The target was ribosome-binding factor A from an unclassified Candidatus Omnitrophota bacterium, possibly a single domain of it: MSQRSEQVAEELRKIISVILLEDINDPRKGFITITRIALTSDLRFARIFYSVLGDDATKENTRAVLEENAGYIRKLAAEQINMKYAIELKFELDKSIEHSFHIDEVLKKLKKNETVDES

The starting binder was a 121-residue nanobody: QVQLQESGGGLVQAGGSLRLSCAASRSNLRILAVNWYRQPPGMQRELVATINSKGGTGYADSVKGRFTISRDRARNTVYLQMNSLKPEDTGVYYCNALAFDEDEGEYNFYWGQGTQVTVSS

Predicted complex (target, then binder):
């Protein structure tokens, strides 16, 4: 990623984090953290990775709030970023924390789900 | 230089308690949210608790009912009270704040240097 791309991604992370705290007042949004941003080299498309505290129901509520407010968030972000156009945003739940502990642990989790009747 | 300082870590037996503090070094920071993360040995950093400017608090499932996050606005300090500690709570605990710097007129993320918590069985 270029130096300019990295600078824009970090600025966008700050901007979106403030918008989520200050401008999105839906009680279903939960406690969202923006963990990373993957920005295309042409600076036109950003994958916004987030985490949220809570269970699967909370995660679904958060996803819905982000989807319902996506256009508003993009508009507010565009007003604050110093560029000639609005960057297209796609919000994605960050699964890298679960994915990163051990590659072998992913295989063990899949095997456990197939063979264990405890849930 | 470090804008947030954690304290209160240490060695404690399972079932014990610790209170972590996260103090802002400057009074010109307007705190929007404070997050406590922990990094267990050999693992990635994970979010454990958060408090926002409206007083809302959130907790990871692994710590609910045992940890309490609170804020002392007069001291510009956030606390994490950790009760009923377990060996799996062992790790380096970091505070992270999203704040408005009133002198620079901008929002930033600030990190502390971390404080070690070790829970022995």
């Amino acid at each position: 990623m270029s130096q300019r791309s990295e600078q824009v991604a970090e600025e966008l992370r700050k901007i979106i984090s403030v918008i989520l705290l200050e401008d999105i007042n839906d009680p279903r949004k939960g406690f969202i953290t923006i963990t990373r941003i993957a920005l295309t080299s042409d600076l036109r498309f950003a994958r916004i990775f987030y985490s949220v505290l809570g269970d699967d129901a909370t995660k679904e509520n958060t996803r819905a709030v982000l989807e319902e407010n996506a256009g508003y968030i993009r508009k507010l972000a565009a007003e604050q970023i110093n560029m000639k156009y609005a960057i297209e945003l796609k919000f994605e739940l960050d699964k890298s924390i679960e994915h990163s502990f051990h590659i072998d642990e992913v295989l063990k989790k899949l095997k456990k789900n197939e063979t264990v009747d405890e849930s | 230089q470090v804008q947030l300082q954690e304290s209160g870590g240490g060695l404690v037996q399972a079932g014990g308690s610790l209170r972590l503090s996260c103090a802002a070094s400057r009074s010109n920071l307007r705190i929007l949210a404070v997050n406590w993360y922990r990094q267990p040995p050999g693992m990635q950093r994970e979010l454990v608790a958060t408090i926002n400017s409206k007083g809302g608090t959130g907790y990871a499932d692994s710590v609910k009912g045992r940890f309490t996050i609170s804020r002392d606005r007069a001291r510009n300090t956030v606390y994490l009270q950790m009760n009923s500690l377990k060996p799996e709570d062992t790790g380096v605990y970091y505070c992270n704040a999203l704040a408005f710097d009133e002198d620079e007129g901008e929002y930033n993320f600030y990190w502390g240097q971390g404080t070690q918590v070790t829970v022995s069985s």

Residues are numbered sequentially along each chain, not by an antibody scheme. On the target, the site took in a helical stretch carrying Arg13, Lys14, Ser17, Val18, Leu21 and Glu22, the strand residue Phe31, and the loop residues Asn25 and Leu53. The nanobody met it with its three binding loops, CDR1 to CDR3, and some framework. All structures and effects on binding described here came from computation, not experiment. Each mutant was built from, and compared with, the best design so far, called the incumbent.

## Mutant 1: Phe109Val

Phe109, in the binder's CDR3, lay against the target's Arg13 and Lys14. The predicted effect of valine was strongly negative, and no reliable pose emerged. An aromatic ring can cover the long aliphatic stems of arginine and lysine, which valine was probably too small to do.

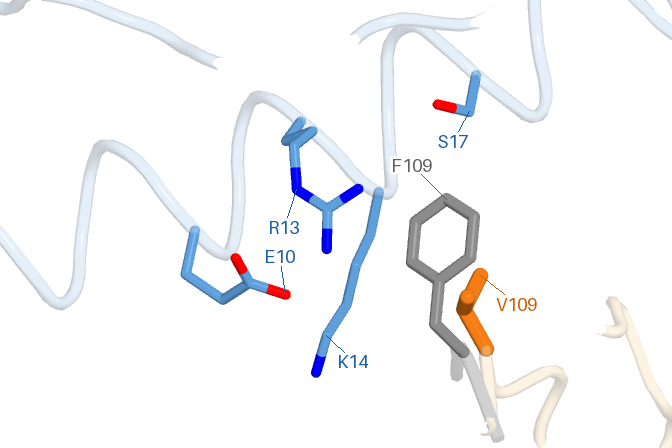
Phe109Val overlaid on the earlier pose, with the old side chain gray, the new one orange, and target residues including Arg13 and Lys14 blue. The close-ups each come from a single predicted structure, whose polar contacts are dashed; the text goes by what most predictions agree on, which may be fewer bonds.

## Mutant 2: Thr57Val/Gly58Asp/Leu98Gly

In CDR2, Thr57 grazed the target's Phe31, and Gly58 its Phe31 and Leu53. CDR3's Leu98 packed against Ser17, Val18 and Leu21. By the model, this mutant was far less likely to bind and could not be placed reliably. Deleting the leucine side chain plausibly left a cavity, though the CDR2 mutations may have contributed.

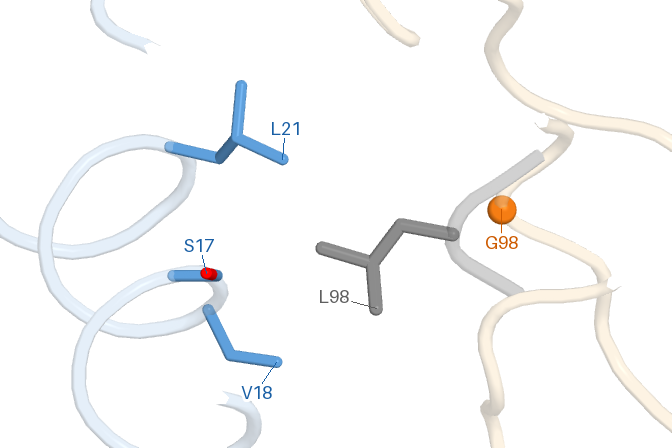
Leu98Gly overlaid on the earlier pose, beside target Ser17, Val18 and Leu21.

## Mutant 3: Tyr59Asn/Tyr107Arg/Phe109Leu

Three binder aromatics changed: Tyr59 in CDR2, which brushed the target's Leu53; Tyr107 in CDR3, which rested on Val18; and Phe109, on Arg13 and Lys14. The predicted effect was heavily negative, leaving no trustworthy pose. Lost ring packing, or a positive charge near the target's Lys14, could have been responsible.

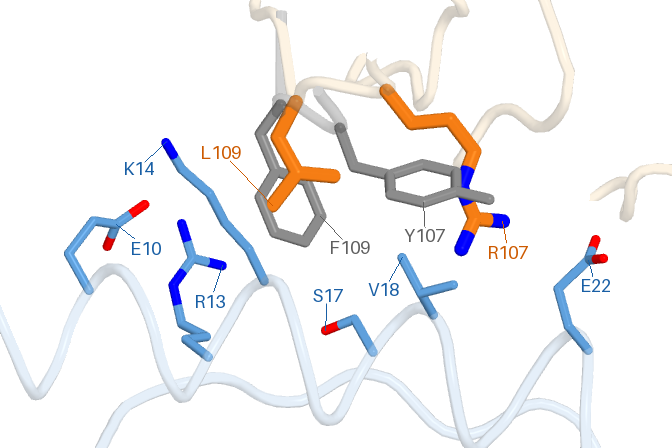
Tyr107Arg and Phe109Leu overlaid on the earlier pose, near target Arg13, Lys14 and Val18.

## Mutant 4: Lys54Trp/Thr57Ile/Phe109Trp

The binder's Lys54, in CDR2, hydrogen-bonded to the target's Asn25, while Thr57 skimmed Phe31 and Phe109 covered Arg13 and Lys14. The model rated binding much less likely and gave no dependable pose. Tryptophan may have sacrificed the hydrogen bond at 54 or been too bulky at 109.

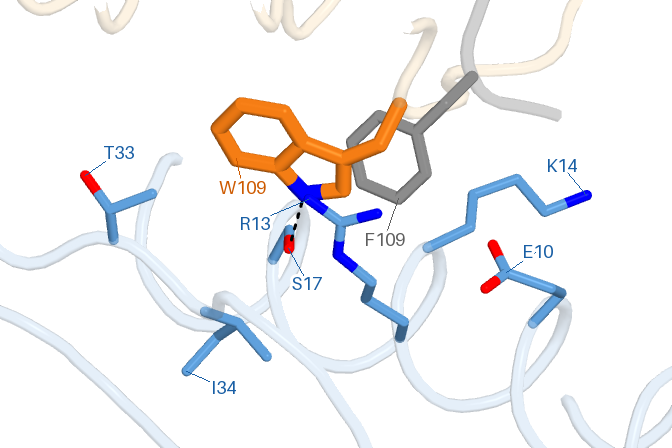
Phe109Trp with target residues including Arg13, Lys14 and Ser17.

## Mutant 5: Ser53Gly/Thr57Ile/Tyr107Lys

In CDR2, Ser53 lightly touched the target's Glu22 and Thr57 its Phe31, while Tyr107 sat on Val18. The predicted effect was sharply negative, and the pose became uncertain. As in mutant 3, a cation had replaced a ring on a hydrophobic residue, a plausible but unisolated cause.

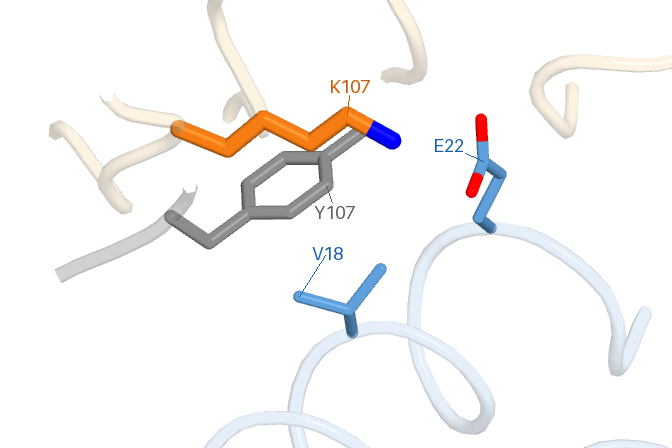
Tyr107Lys with target Val18 and Glu22.

## Mutant 6: Phe109Tyr

This mutation added only a hydroxyl to the binder ring lying on the target's Arg13 and Lys14. The mutant was far less likely to bind, by the model, with no credible pose. The ring's tip may have had neither room nor a partner for a polar group. Together with valine, this suggested a need for phenylalanine's particular shape.

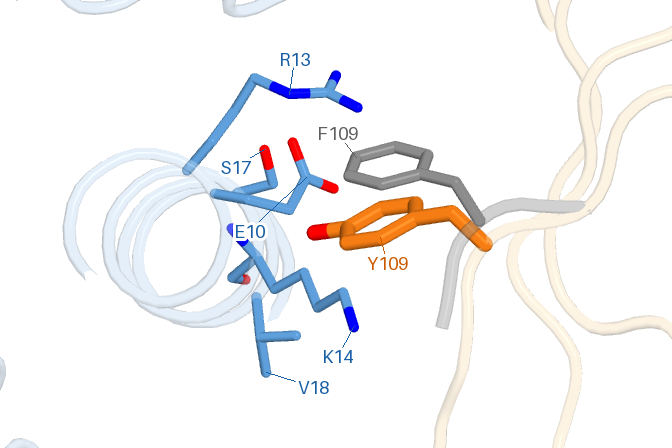
Phe109Tyr overlaid on the earlier pose, among target Glu10, Arg13, Lys14, Ser17 and Val18.

## Mutant 7: Leu32Ile/Asn52Lys/Leu98Thr

Leu32, in CDR1, packed against the target's Val18 and Glu22. Asn52, in CDR2, grazed Leu21 and Phe31, and Leu98 lay on Ser17, Val18 and Leu21. A large negative effect was predicted, without a reliable pose. Isoleucine and threonine branch close to the backbone and may have covered the helix poorly, although the lysine could also have interfered.

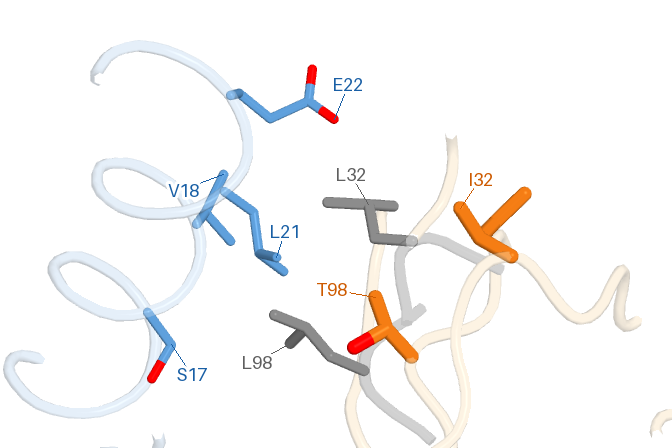
Leu32Ile and Leu98Thr overlaid on the earlier pose, against target Ser17, Val18, Leu21 and Glu22.

## Mutant 8: Asn108Asp

Asn108, in CDR3, hydrogen-bonded to the target's Lys14. With aspartate, the model found binding much less likely and settled on no firm pose. The old contact did not explain this, since an acid should complement lysine. Perhaps the short side chain held its charge where it could not pair well.

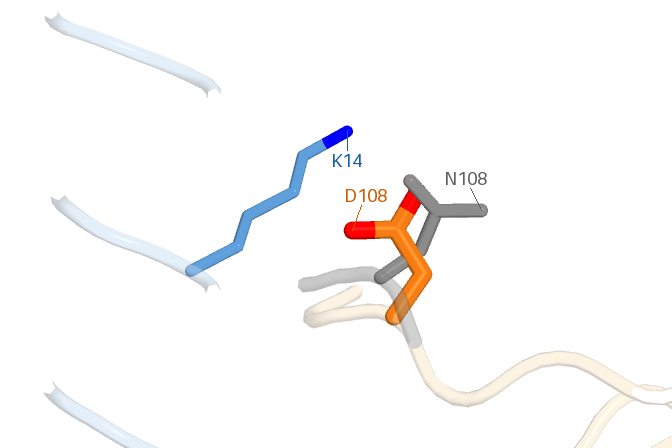
Asn108Asp overlaid on the earlier pose, next to target Lys14.

## Mutant 9: Leu32Tyr

The binder's Leu32 rested on the target's Val18 and Glu22. The predicted effect of tyrosine was positive, and this mutant became the incumbent. Tyr32 kept both partners while the pose shifted. Its broader ring probably covered the valine and the glutamate's stem more fully.

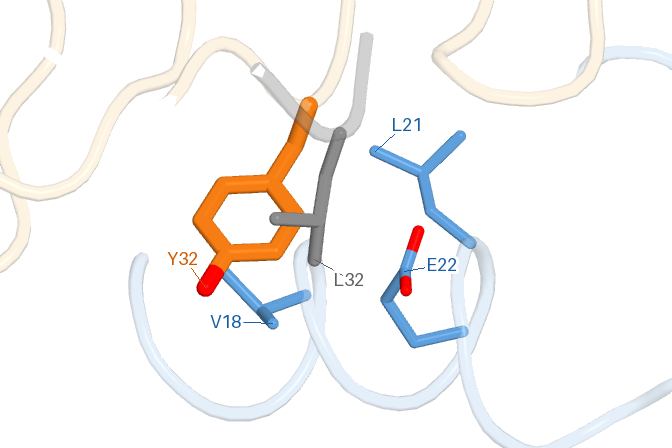
Leu32Tyr with target Val18, Leu21 and Glu22.

## Mutant 10: Ala33Asn/Asn52Asp/Gly56Ala

CDR1's Ala33 packed on the target's Leu21. In CDR2, Asn52 brushed Leu21 and Phe31, and Gly56 brushed Phe31. By the model, the mutant was more likely to bind, so all three mutations were carried forward. Asn33 stayed on Leu21, Asp52 grazed only Leu21, and Ala56 now packed against Phe31. The added methyl was a plausible source of the gain, but was not tested alone.

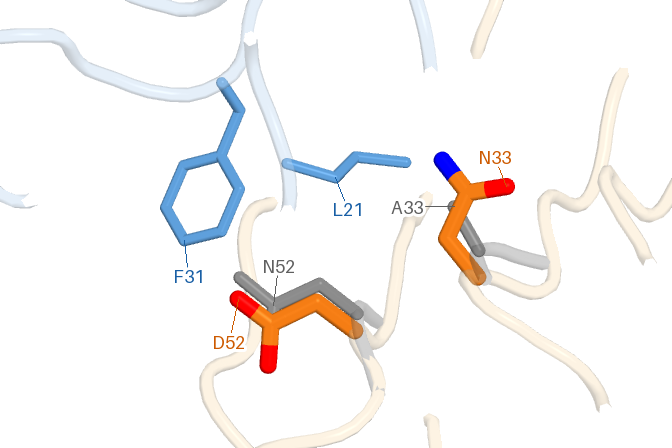
Ala33Asn and Asn52Asp with target Leu21 and Phe31.

## Mutant 11: Ser53Arg

In the incumbent, the binder's Ser53 now hydrogen-bonded to the target's Glu22. Arginine had a strongly negative predicted effect and left the pose in doubt. Despite its complementary charge, it was probably too long for a gap that a small hydroxyl bridged.

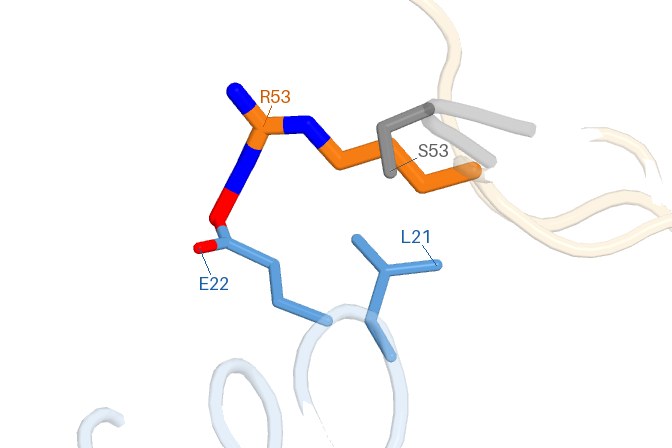
Ser53Arg with target Leu21 and Glu22.

## Mutant 12: Ala56Met

The binder's Ala56 lay against the target's Phe31. The predicted effect of methionine was about neutral, and the incumbent kept its alanine. Met56 also packed on Phe31, suggesting that there was room to spare but that a methyl already supplied the useful contact.

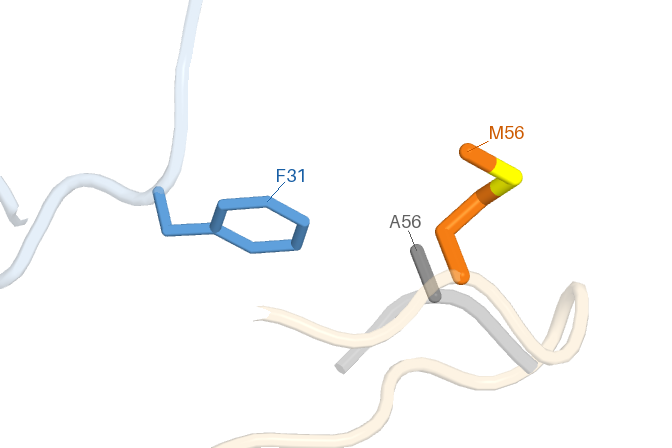
Ala56Met with target Phe31.

## Mutant 13: Thr50Arg/Asp52Tyr/Asn108Ser

Thr50, in CDR2, packed on the target's Phe31, Asp52 skimmed Leu21, and Asn108 hydrogen-bonded to Lys14. Binding became far less likely, by the model, and no convincing pose remained. Two large side chains may have crowded the Leu21 and Phe31 patch, and serine may have fallen short of Lys14.

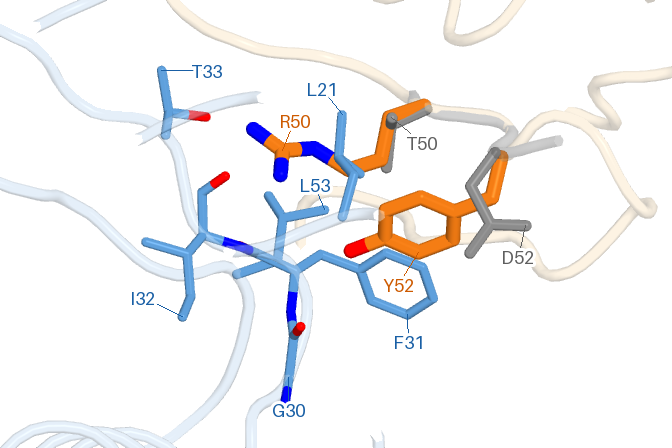
Thr50Arg and Asp52Tyr overlaid on the earlier pose, near target Leu21, Phe31 and Leu53.

## Mutant 14: Thr50Ile/Thr57Phe/Gly58His

All three CDR2 residues faced the target's Phe31, Thr50 closely and the others marginally, with Gly58 also brushing Leu53. The predicted effect was severely negative, with no reliable placement. Every replacement was larger, so crowding was plausible, though no single culprit could be identified.

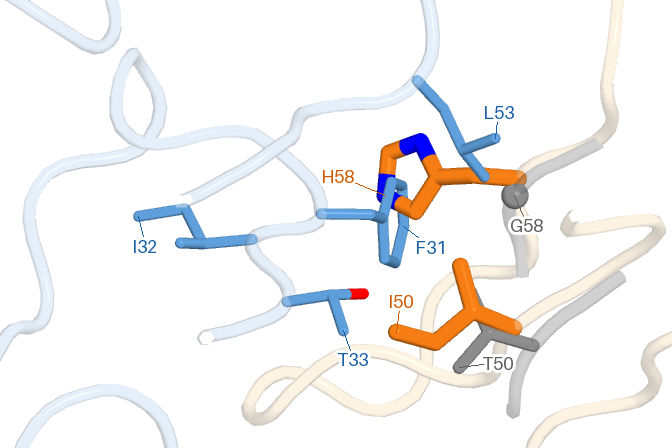
Thr50Ile and Gly58His overlaid on the earlier pose, near target Phe31, Thr33 and Leu53.

## Mutant 15: Ser53Thr/Gly58Pro/Asn108Ile

The binder's Ser53 and Asn108 hydrogen-bonded to the target's Glu22 and Lys14, respectively, while Gly58 grazed Phe31 and Leu53. The model judged this mutant much less likely to bind and could not position it dependably. Isoleucine's side chain cannot hydrogen-bond to lysine, and proline may have distorted the CDR2 backbone.

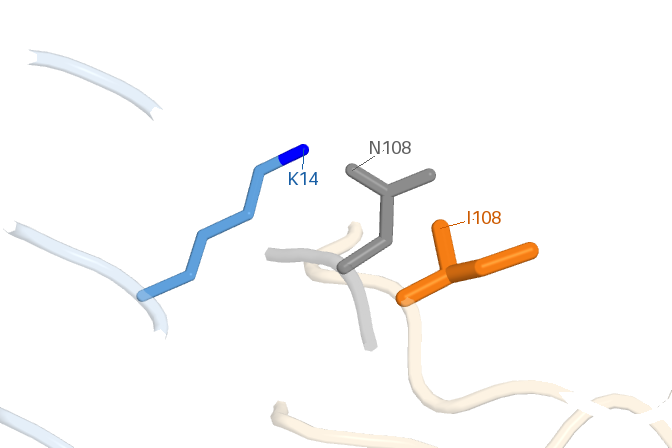
Asn108Ile overlaid on the earlier pose, beside target Lys14.

## Mutant 16: Val34Met/Thr57Ile/Asn108Glu

Val34, in CDR1, had no stable target contact, Thr57 skimmed the target's Phe31, and Asn108 hydrogen-bonded to Lys14. The predicted effect was positive, making this the incumbent. The pose shifted, Glu108 formed a salt bridge with Lys14, and the binder's Lys54 gained a hydrogen bond to the backbone of Glu22. Met34 still lacked a steady contact, and Ile57 only grazed Phe31.

Glutamate's extra methylene may have supplied the reach that aspartate lacked, though the two were tried in different backgrounds and glutamate never alone. The tolerance of Ile57 here suggested that other mutations had caused the losses in mutants 4 and 5.

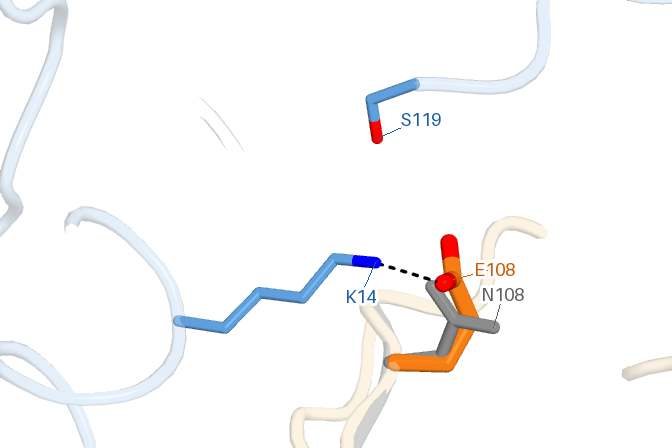
Asn108Glu with target Lys14 and Ser119, the old binder overlaid on the new pose.

## Mutant 17: Asn33Leu

The binder's Asn33 packed against the target's Leu21. With leucine, the design was less likely to bind, by the model, and the incumbent stood. Leu33 still touched Leu21, but the binder's Lys54 lost its hydrogen bond to the Glu22 backbone. Leucine may have nudged the neighboring loop, outweighing any hydrophobic gain.

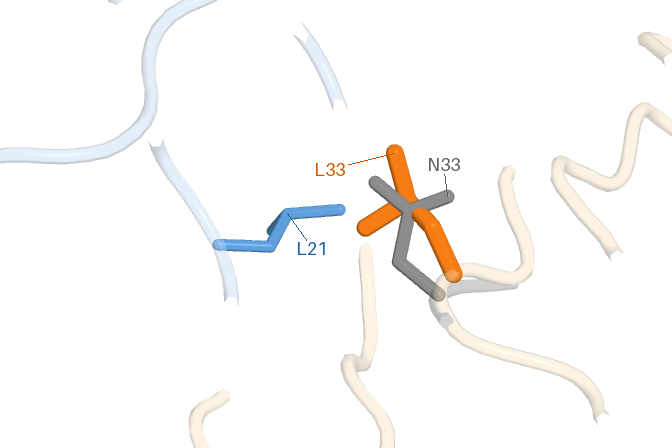
Asn33Leu with target Leu21.

## The final design

Mutant 16 was the overall best, carrying Leu32Tyr/Ala33Asn/Val34Met/Asn52Asp/Gly56Ala/Thr57Ile/Asn108Glu. By the model, it was far more likely to bind than the starting nanobody, and its interface was predicted with confidence.

Its sequence was: QVQLQESGGGLVQAGGSLRLSCAASRSNLRIYNMNWYRQPPGMQRELVATIDSKGAIGYADSVKGRFTISRDRARNTVYLQMNSLKPEDTGVYYCNALAFDEDEGEYEFYWGQGTQVTVSS

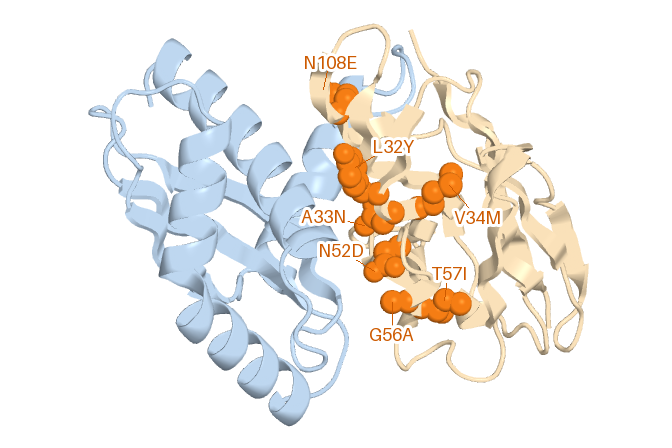
The final complex, with the target pale blue, the binder pale orange, and side chains that differ from the start as orange spheres.

Along the target's helix, the predictions favored broad, well-fitted side chains: binder Phe109 on Arg13 and Lys14, Leu98 on Ser17 and Val18, Tyr32 on Val18 and Glu22, and Tyr107 on Lys14 and Val18, with a hydrogen bond to Gln80. The target's Phe31 was met by the small Thr50 and Ala56, while framework Leu47 and Tyr94 rested on the target's Leu53 and Val116.

Polar positions appeared to need the right length as well as the right chemistry. The favored binder had a long acid at 108 for Lys14, a small hydroxyl at 53 for Glu22, lysine at 54 for Asn25 and the Glu22 backbone, and asparagine rather than leucine at 33 against Leu21.

The clearest things to avoid, by the predictions, were replacing Phe109, even with tyrosine, and putting arginine at 53 or aspartate at 108. Shrinking Leu98, placing a cation at 107, enlarging Thr50 and replacing Gly58 also looked unfavorable, though these were seen only alongside other mutations.